Editing a nanobody against shikimate kinase

The target is shikimate kinase from Bacillales: MANIFFIGFMGTGKSTVGRALTERIGWKFIDTDQEIVRREKRSIPEIFASQGEAYYRELESQVIADVARNDNQVVTTGGGAVLRRENLCHMRKNGFIISLHATPEAIIERVRNQSDRPLLQQGELTEQVHRLLRERAGLYDQADLIIDTTTLTVREIVEQILRAPNVPLR

The starting binder is a nanobody: EVQLQASGGGLVQPGGSLRLSCAASGISVSLLEVSWYRQAPGKQREVVATITSSGRTNYQDSVEGRFTISRDMAKNTVYLQMNSLKPEDTAVYFCNAIMLFDSLYNYWGQGTQVTVSS

Co-folded model of the target and the binder:
Amino acid sequence: MANIFFIGFMGTGKSTVGRALTERIGWKFIDTDQEIVRREKRSIPEIFASQGEAYYRELESQVIADVARNDNQVVTTGGGAVLRRENLCHMRKNGFIISLHATPEAIIERVRNQSDRPLLQQGELTEQVHRLLRERAGLYDQADLIIDTTTLTVREIVEQILRAPNVPLR
Amino acid sequence: EVQLQASGGGLVQPGGSLRLSCAASGISVSLLEVSWYRQAPGKQREVVATITSSGRTNYQDSVEGRFTISRDMAKNTVYLQMNSLKPEDTAVYFCNAIMLFDSLYNYWGQGTQVTVSS
């Protein structure tokens, strides 16, 4: 059993940390949203707009199930992968689940910096982040290891993972 | 591919009106927070008005009461109705859209020139 799955809300650093960990341990890197896009030949927003969220969530679950049958992978999942219990079940069968957390304030700051746009007021993004975090309360706790990334560098986070007990390293 | 097409700019006299359009393709405007931005020569780009995915609106103080942001779900388009235009409103206007879902998706339309001159 030799997969590492990252779960977490947007802006917690899943992709950055996942890629850095992959470089350290030499495993294959998989992003489940990139895999969905590759299979569907459409962007996630296009899938959502044409066939809705439920259809996207089914594609997400299919990709997670398929990926979980392989070994020696660092897998990053979408922020909503935790919404379906079956996804967590597939990850647990053949992997170690790492949840990345951050404070709402840190998430908002990181997401704002990604947009590269002036804002009319910051309350709208703030309200949406808080709403989603409330709706998903507790769901990101379903992991073998939880790391708060708020004040940590990518290097520090990777070092914590590498030193953690029961992480399936070779 | 998700795209935004901004249009409706032009030359207008002070006190006049224009309606800008931001037509979205590849995604429903009901999923988007759409903002109108403007940039005058030599100035920084500034946000003018925003409509959230739930339909809540916000305006820059200098345009509140004169500009109205709205959307038409059937045409998948966001409008900026600009009334009582002033020379100070002269700028290139841009629409921007974001979708906050499992990630932030961010899109910019091309600009449309608005010129208010006597």

The site spans several target helices and the loops carrying M10, G79 and R117. Both chains are numbered sequentially, without an antibody numbering scheme. Every structure and binding outcome here is computed, not measured. Each round edits the baseline, the best nanobody so far, and an edit stays only where noted.

1. L31 in CDR1 rests against target A49. Should we worry about L31→V? No, predicted binding is about the same. Valine still reaches A49, so the shorter hydrophobic side chain seems sufficient.

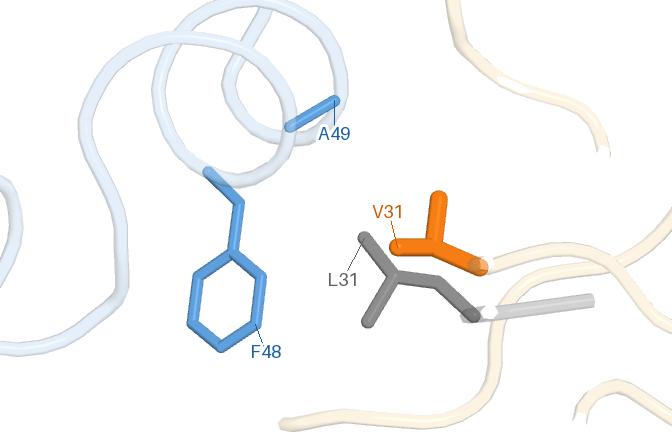
L31→V near target F48 and A49, with the old side chain gray, the new one orange and target residues blue. Each close-up shows one of several predicted models, with close polar atoms joined by dashes; the description keeps to bonds found in a majority of the models.

2. Y105 in CDR3 lies against target I44 and P45. Would Y105→P mature affinity? No, predicted affinity falls sharply, and no reliable bound arrangement emerges. Proline removes the aromatic ring and constrains the backbone, and either could unseat the loop.

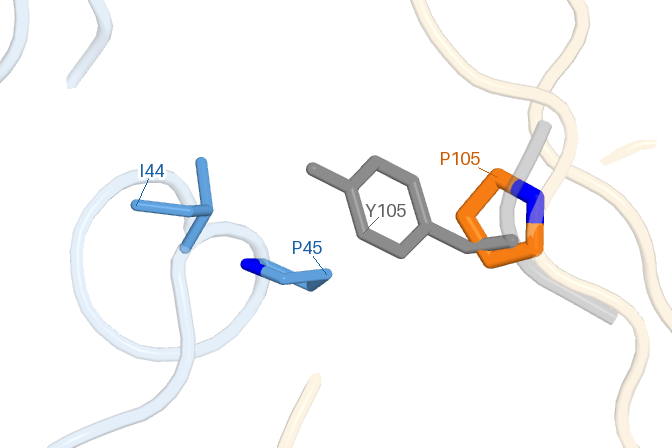
Y105→P laid onto the baseline's pose, near target I44 and P45.

3. N96 in CDR3 hydrogen-bonds to target R117. Does N96→Q sacrifice binding strength? No, predicted strength improves, and Q96 joins the baseline. Glutamine keeps that bond and adds one to the backbone of target S115, probably thanks to its extra reach. Binder N106 also gains hydrogen bonds to the target's Q114 backbone and D116, while binder L104 meets Q114.

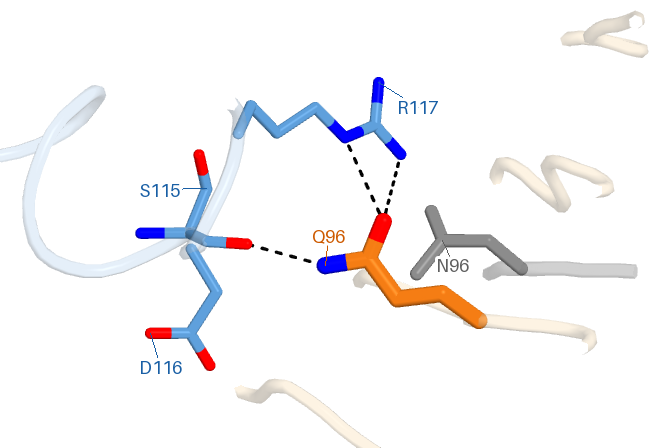
N96→Q beside target S115, D116 and R117.

4. S53 in CDR2 only grazes target E124 and Q128. What happens to binding with S53→A? It is expected to stay put. Alanine still brushes E124, and the hydroxyl apparently contributes little at this edge.

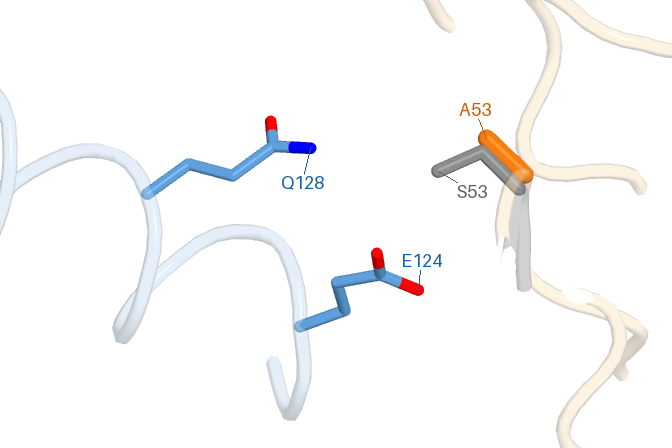
S53→A near target E124 and Q128.

5. Binder Q96 now links target R117 and the S115 backbone. Is Q96→V cause for concern? Yes, binding is predicted to worsen greatly, with no dependable placement on the target. Valine's short, nonpolar side chain can make neither hydrogen bond, which likely explains the loss.

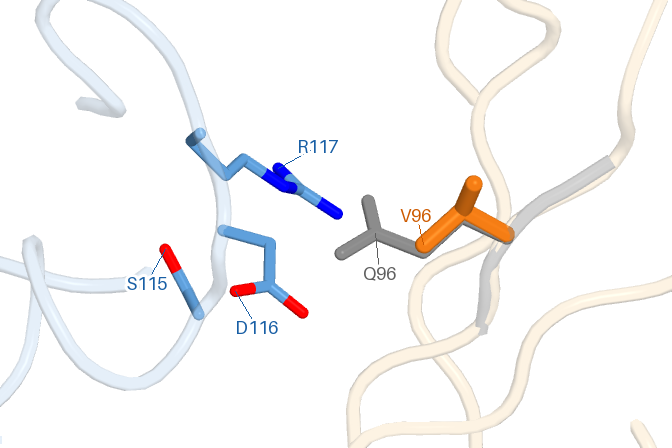
Q96→V laid onto the baseline's pose, near target S115, D116 and R117.

6. S35 in CDR1 hydrogen-bonds to target R117. Would S35→D count as affinity maturation? No, it erodes predicted affinity, even though aspartate forms a salt bridge with R117. Binder E33 already pairs with that arginine, so another acid may cost more in repulsion and lost hydration than it returns.

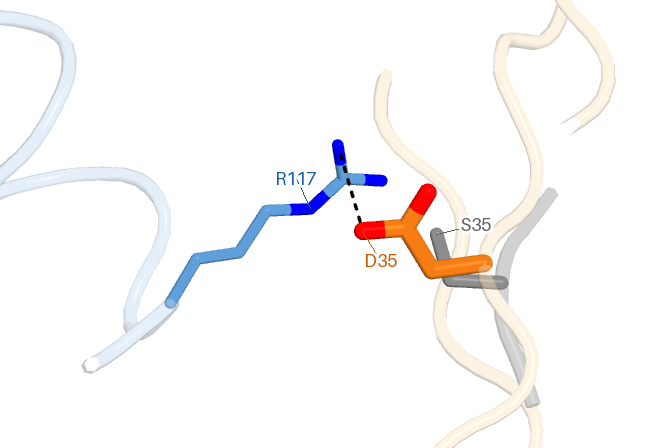
S35→D beside target R117.

7. L104 in CDR3 nestles against target V111, Q114 and S115. Does L104→D give up binding strength? Yes, a great deal by prediction, and the complex has no convincing pose. A charged carboxylate is probably a poor substitute for leucine against the nonpolar V111.

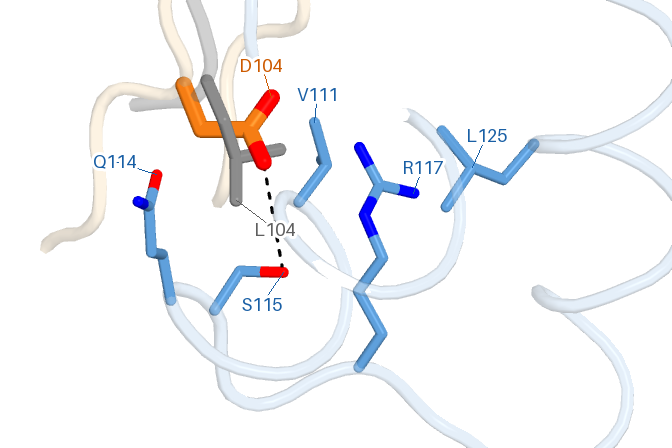
L104→D laid onto the baseline's pose, near target V111, Q114 and S115.

8. N106 in CDR3 hydrogen-bonds to target D116 and the backbone of Q114 and S115. How does binding respond to N106→E? It is predicted to drop steeply, leaving the binding geometry uncertain. Glutamate's side chain cannot donate hydrogen bonds as asparagine's does, and it may also repel D116.

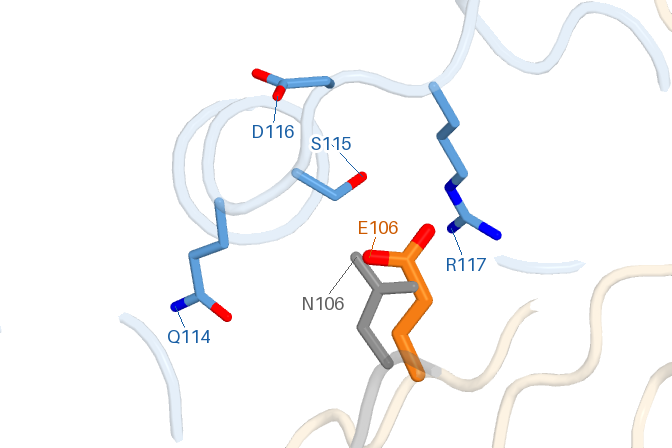
N106→E laid onto the baseline's pose, near target Q114, S115 and D116.

9. Y107 in CDR3 just skims target S43 and P45. Should Y107→I worry us? Yes, modelled binding weakens. Isoleucine makes no lasting target contact, binder E1 loses its backbone hydrogen bond to target E46, and binder F101 leaves target E53 and Y56. The tyrosine may help position its neighbors.

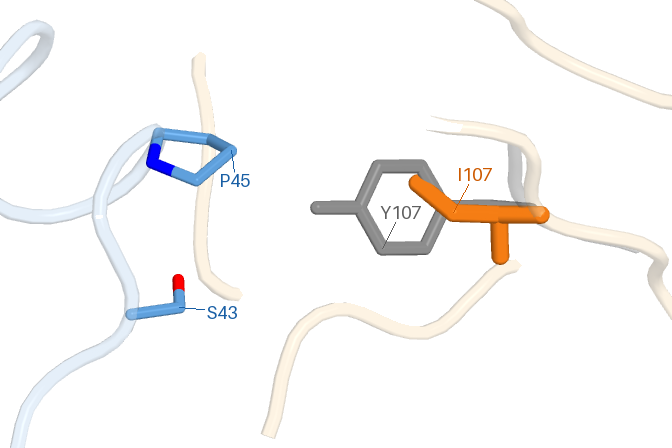
Y107→I near target S43 and P45.

10. F101 in CDR3 contacts target F48, E53, Y56 and R57. Is F101→I an affinity-maturing change? Yes, predicted affinity rises, and I101 enters the baseline. Isoleucine sits against target I44 and F48, while binder L100 gains target L132. A smaller side chain with purely hydrophobic partners may let the loop settle better.

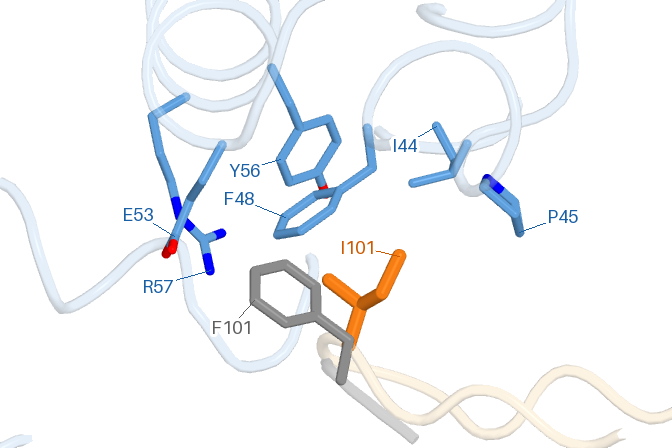
F101→I among target I44, F48, E53, Y56 and R57.

11. D102 in CDR3 forms salt bridges with target R57 and R136, touches G79 and hydrogen-bonds to the G80 backbone, though the like-charged E60 is close. Does D102→S cost binding strength? Yes, the predicted loss is large. Serine finds a hydrogen bond to target D33 and touches Y56, but both salt bridges vanish. Pairing with the arginines seems to outweigh any repulsion from E60.

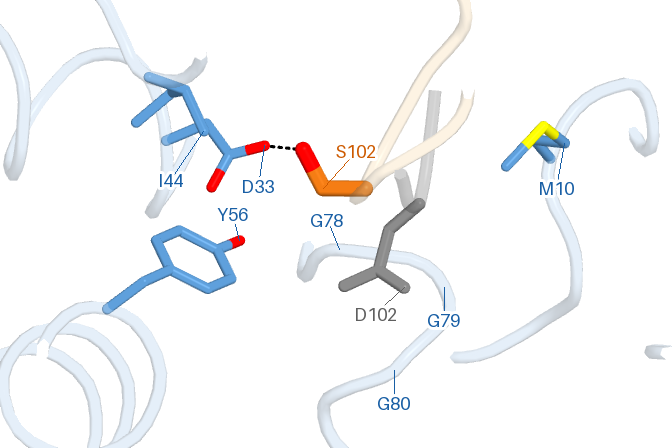
D102→S near target D33, Y56, G79 and G80.

12. Binder L104 still lies against target V111, Q114 and S115. What does L104→P do to binding? It is expected to fall a long way. Proline keeps only V111, and binder N106 loses its bonds to target Q114 and D116. Together with the aspartate result, this suggests the position needs leucine's hydrophobic bulk, and perhaps an unconstrained backbone.

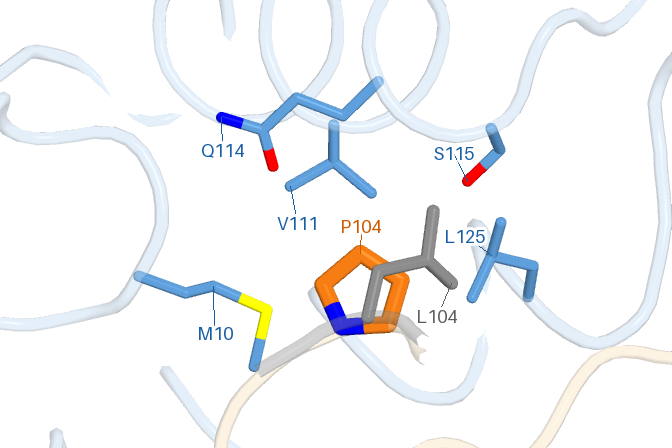
L104→P near target V111, Q114 and S115.

13. L100 in CDR3 fits among target M10, L125, Q128 and L132. Could L100→R wreck binding? Yes, the prediction is much worse, and offers no trustworthy pose. Arginine would push a long, charged side chain into a mostly hydrophobic pocket, the likely problem.

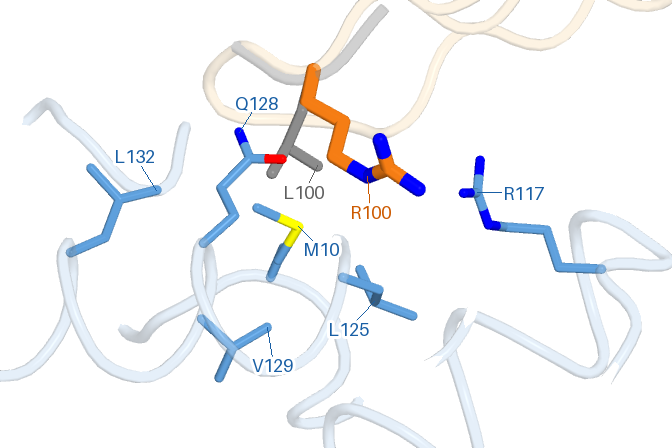
L100→R laid onto the baseline's pose, near target M10, L125, Q128 and L132.

14. L32 in CDR1 has no consistent contact with the target. Would L32→T mature affinity? Yes, predicted affinity climbs substantially, and T32 is carried forward. Threonine makes no steady contact either, but binder G26 gains a backbone-to-backbone hydrogen bond with target E46, binder S28 meets A49, and binder L31 moves from A49 to F48. Meanwhile, binder L100 and I101 lose target L132 and I44, respectively. CDR1 may be seating itself better, though the contacts do not show how threonine causes this.

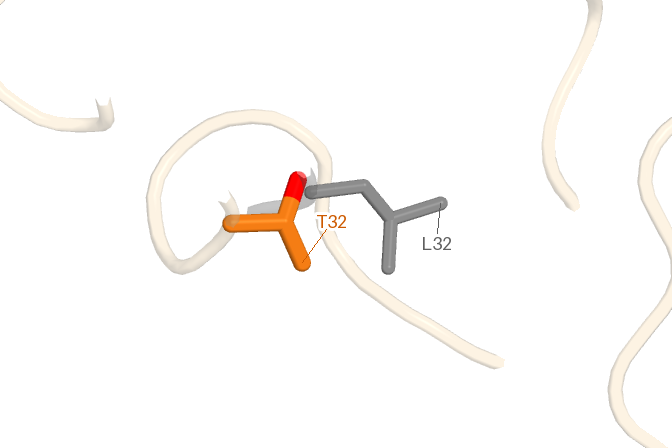
L32→T, with no target residue close enough to be drawn.

15. S28 in CDR1 now leans on target A49. Does S28→A sacrifice strength? No, predicted strength is preserved. Alanine makes the same contact, which apparently needs no hydroxyl.

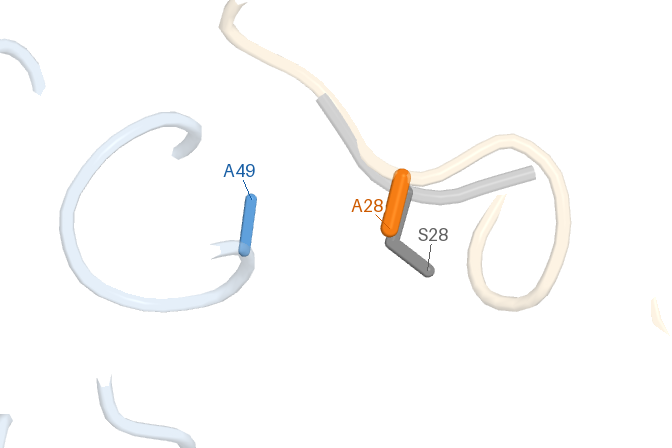
S28→A beside target A49.

16. Binder Y105 still covers target I44 and P45. What becomes of binding with Y105→F? The prediction hardly moves. Phenylalanine keeps both contacts, although binder L104 slips off target V111. Given the proline result, the ring seems to matter and its hydroxyl does not.

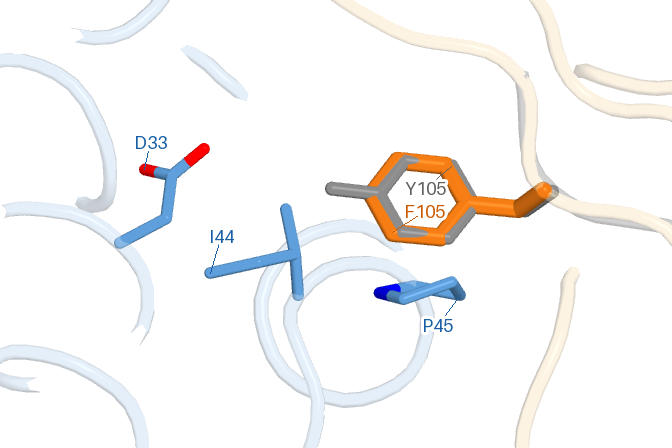
Y105→F near target D33, I44 and P45.

17. Binder N106 retains its hydrogen bonds to target D116 and the Q114 and S115 backbone. Is N106→M something to fear? Yes, binding is predicted to suffer. Methionine touches S115 but makes none of those bonds, and binder S35 and W108 lose theirs to target R117 and D116, respectively. As with glutamate, the missing amide is the likely cause.

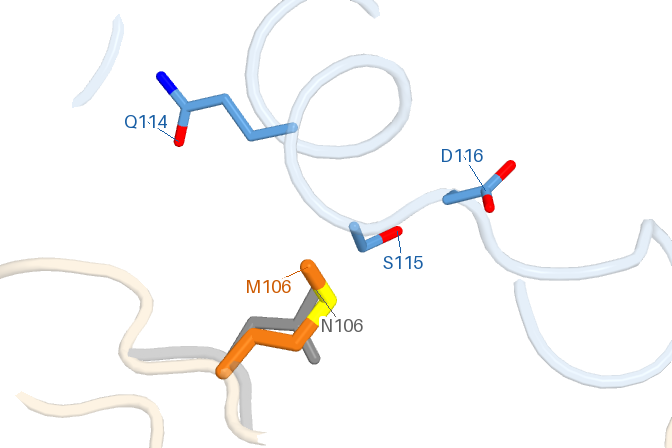
N106→M beside target Q114, S115 and D116.

18. Binder S35 still hydrogen-bonds to target R117. Would S35→A mature affinity? No, predicted affinity stays flat. Alanine only brushes R117, while binder E33 now presses against it. The serine's bond looks dispensable, so aspartate's earlier penalty probably comes from added charge or bulk.

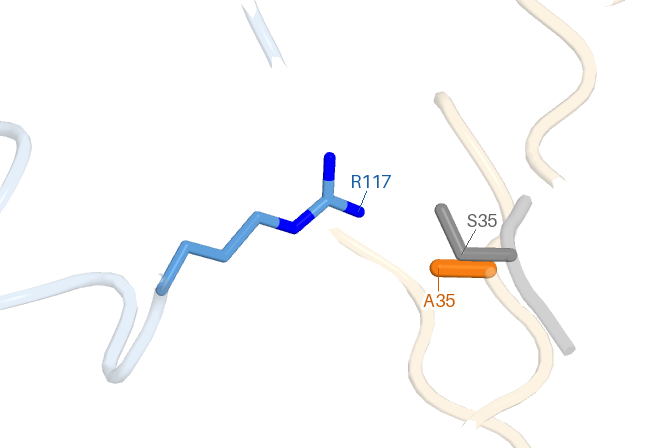
S35→A beside target R117.

The best design overall carries L32→T, N96→Q and F101→I. It has a confidently modelled interface and is predicted to bind far better than the starting nanobody: EVQLQASGGGLVQPGGSLRLSCAASGISVSLTEVSWYRQAPGKQREVVATITSSGRTNYQDSVEGRFTISRDMAKNTVYLQMNSLKPEDTAVYFCQAIMLIDSLYNYWGQGTQVTVSS

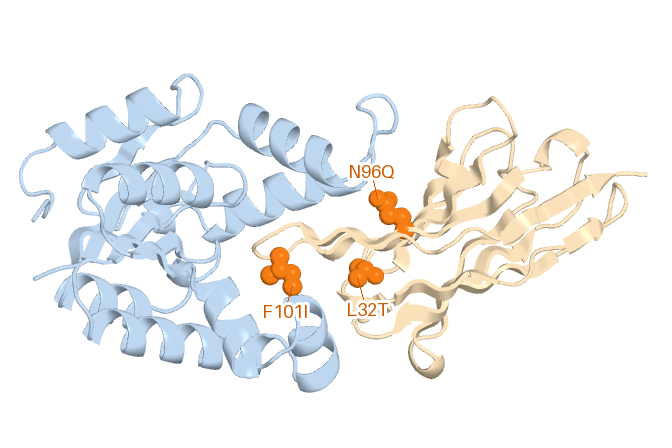
The final complex, with the target pale blue, the binder pale orange and side chains that differ from the start as orange spheres.

So what does this target want? The predictions favor a CDR3 that supplies hydrophobic side chains where the target is greasy: leucine at 100 by target M10, isoleucine at 101 against F48, leucine at 104 against V111, and an aromatic ring at 105 over I44 and P45. They also favor specific polar partners: aspartate at binder 102 between target R57 and R136, and the amides of binder Q96 and N106 along the target's Q114 to R117 stretch.

Away from those anchors, the predictions prefer threonine to leucine at binder 32 and tyrosine to isoleucine at 107, both perhaps for indirect reasons. Binder positions 28, 31, 35 and 53 tolerate the conservative swaps tried. The changes to avoid, by these predictions, are charge at 100 or 104, proline at 104 or 105, loss of the acid at 102 or the amides at 96 and 106, and an extra acid at 35, even one that makes a salt bridge.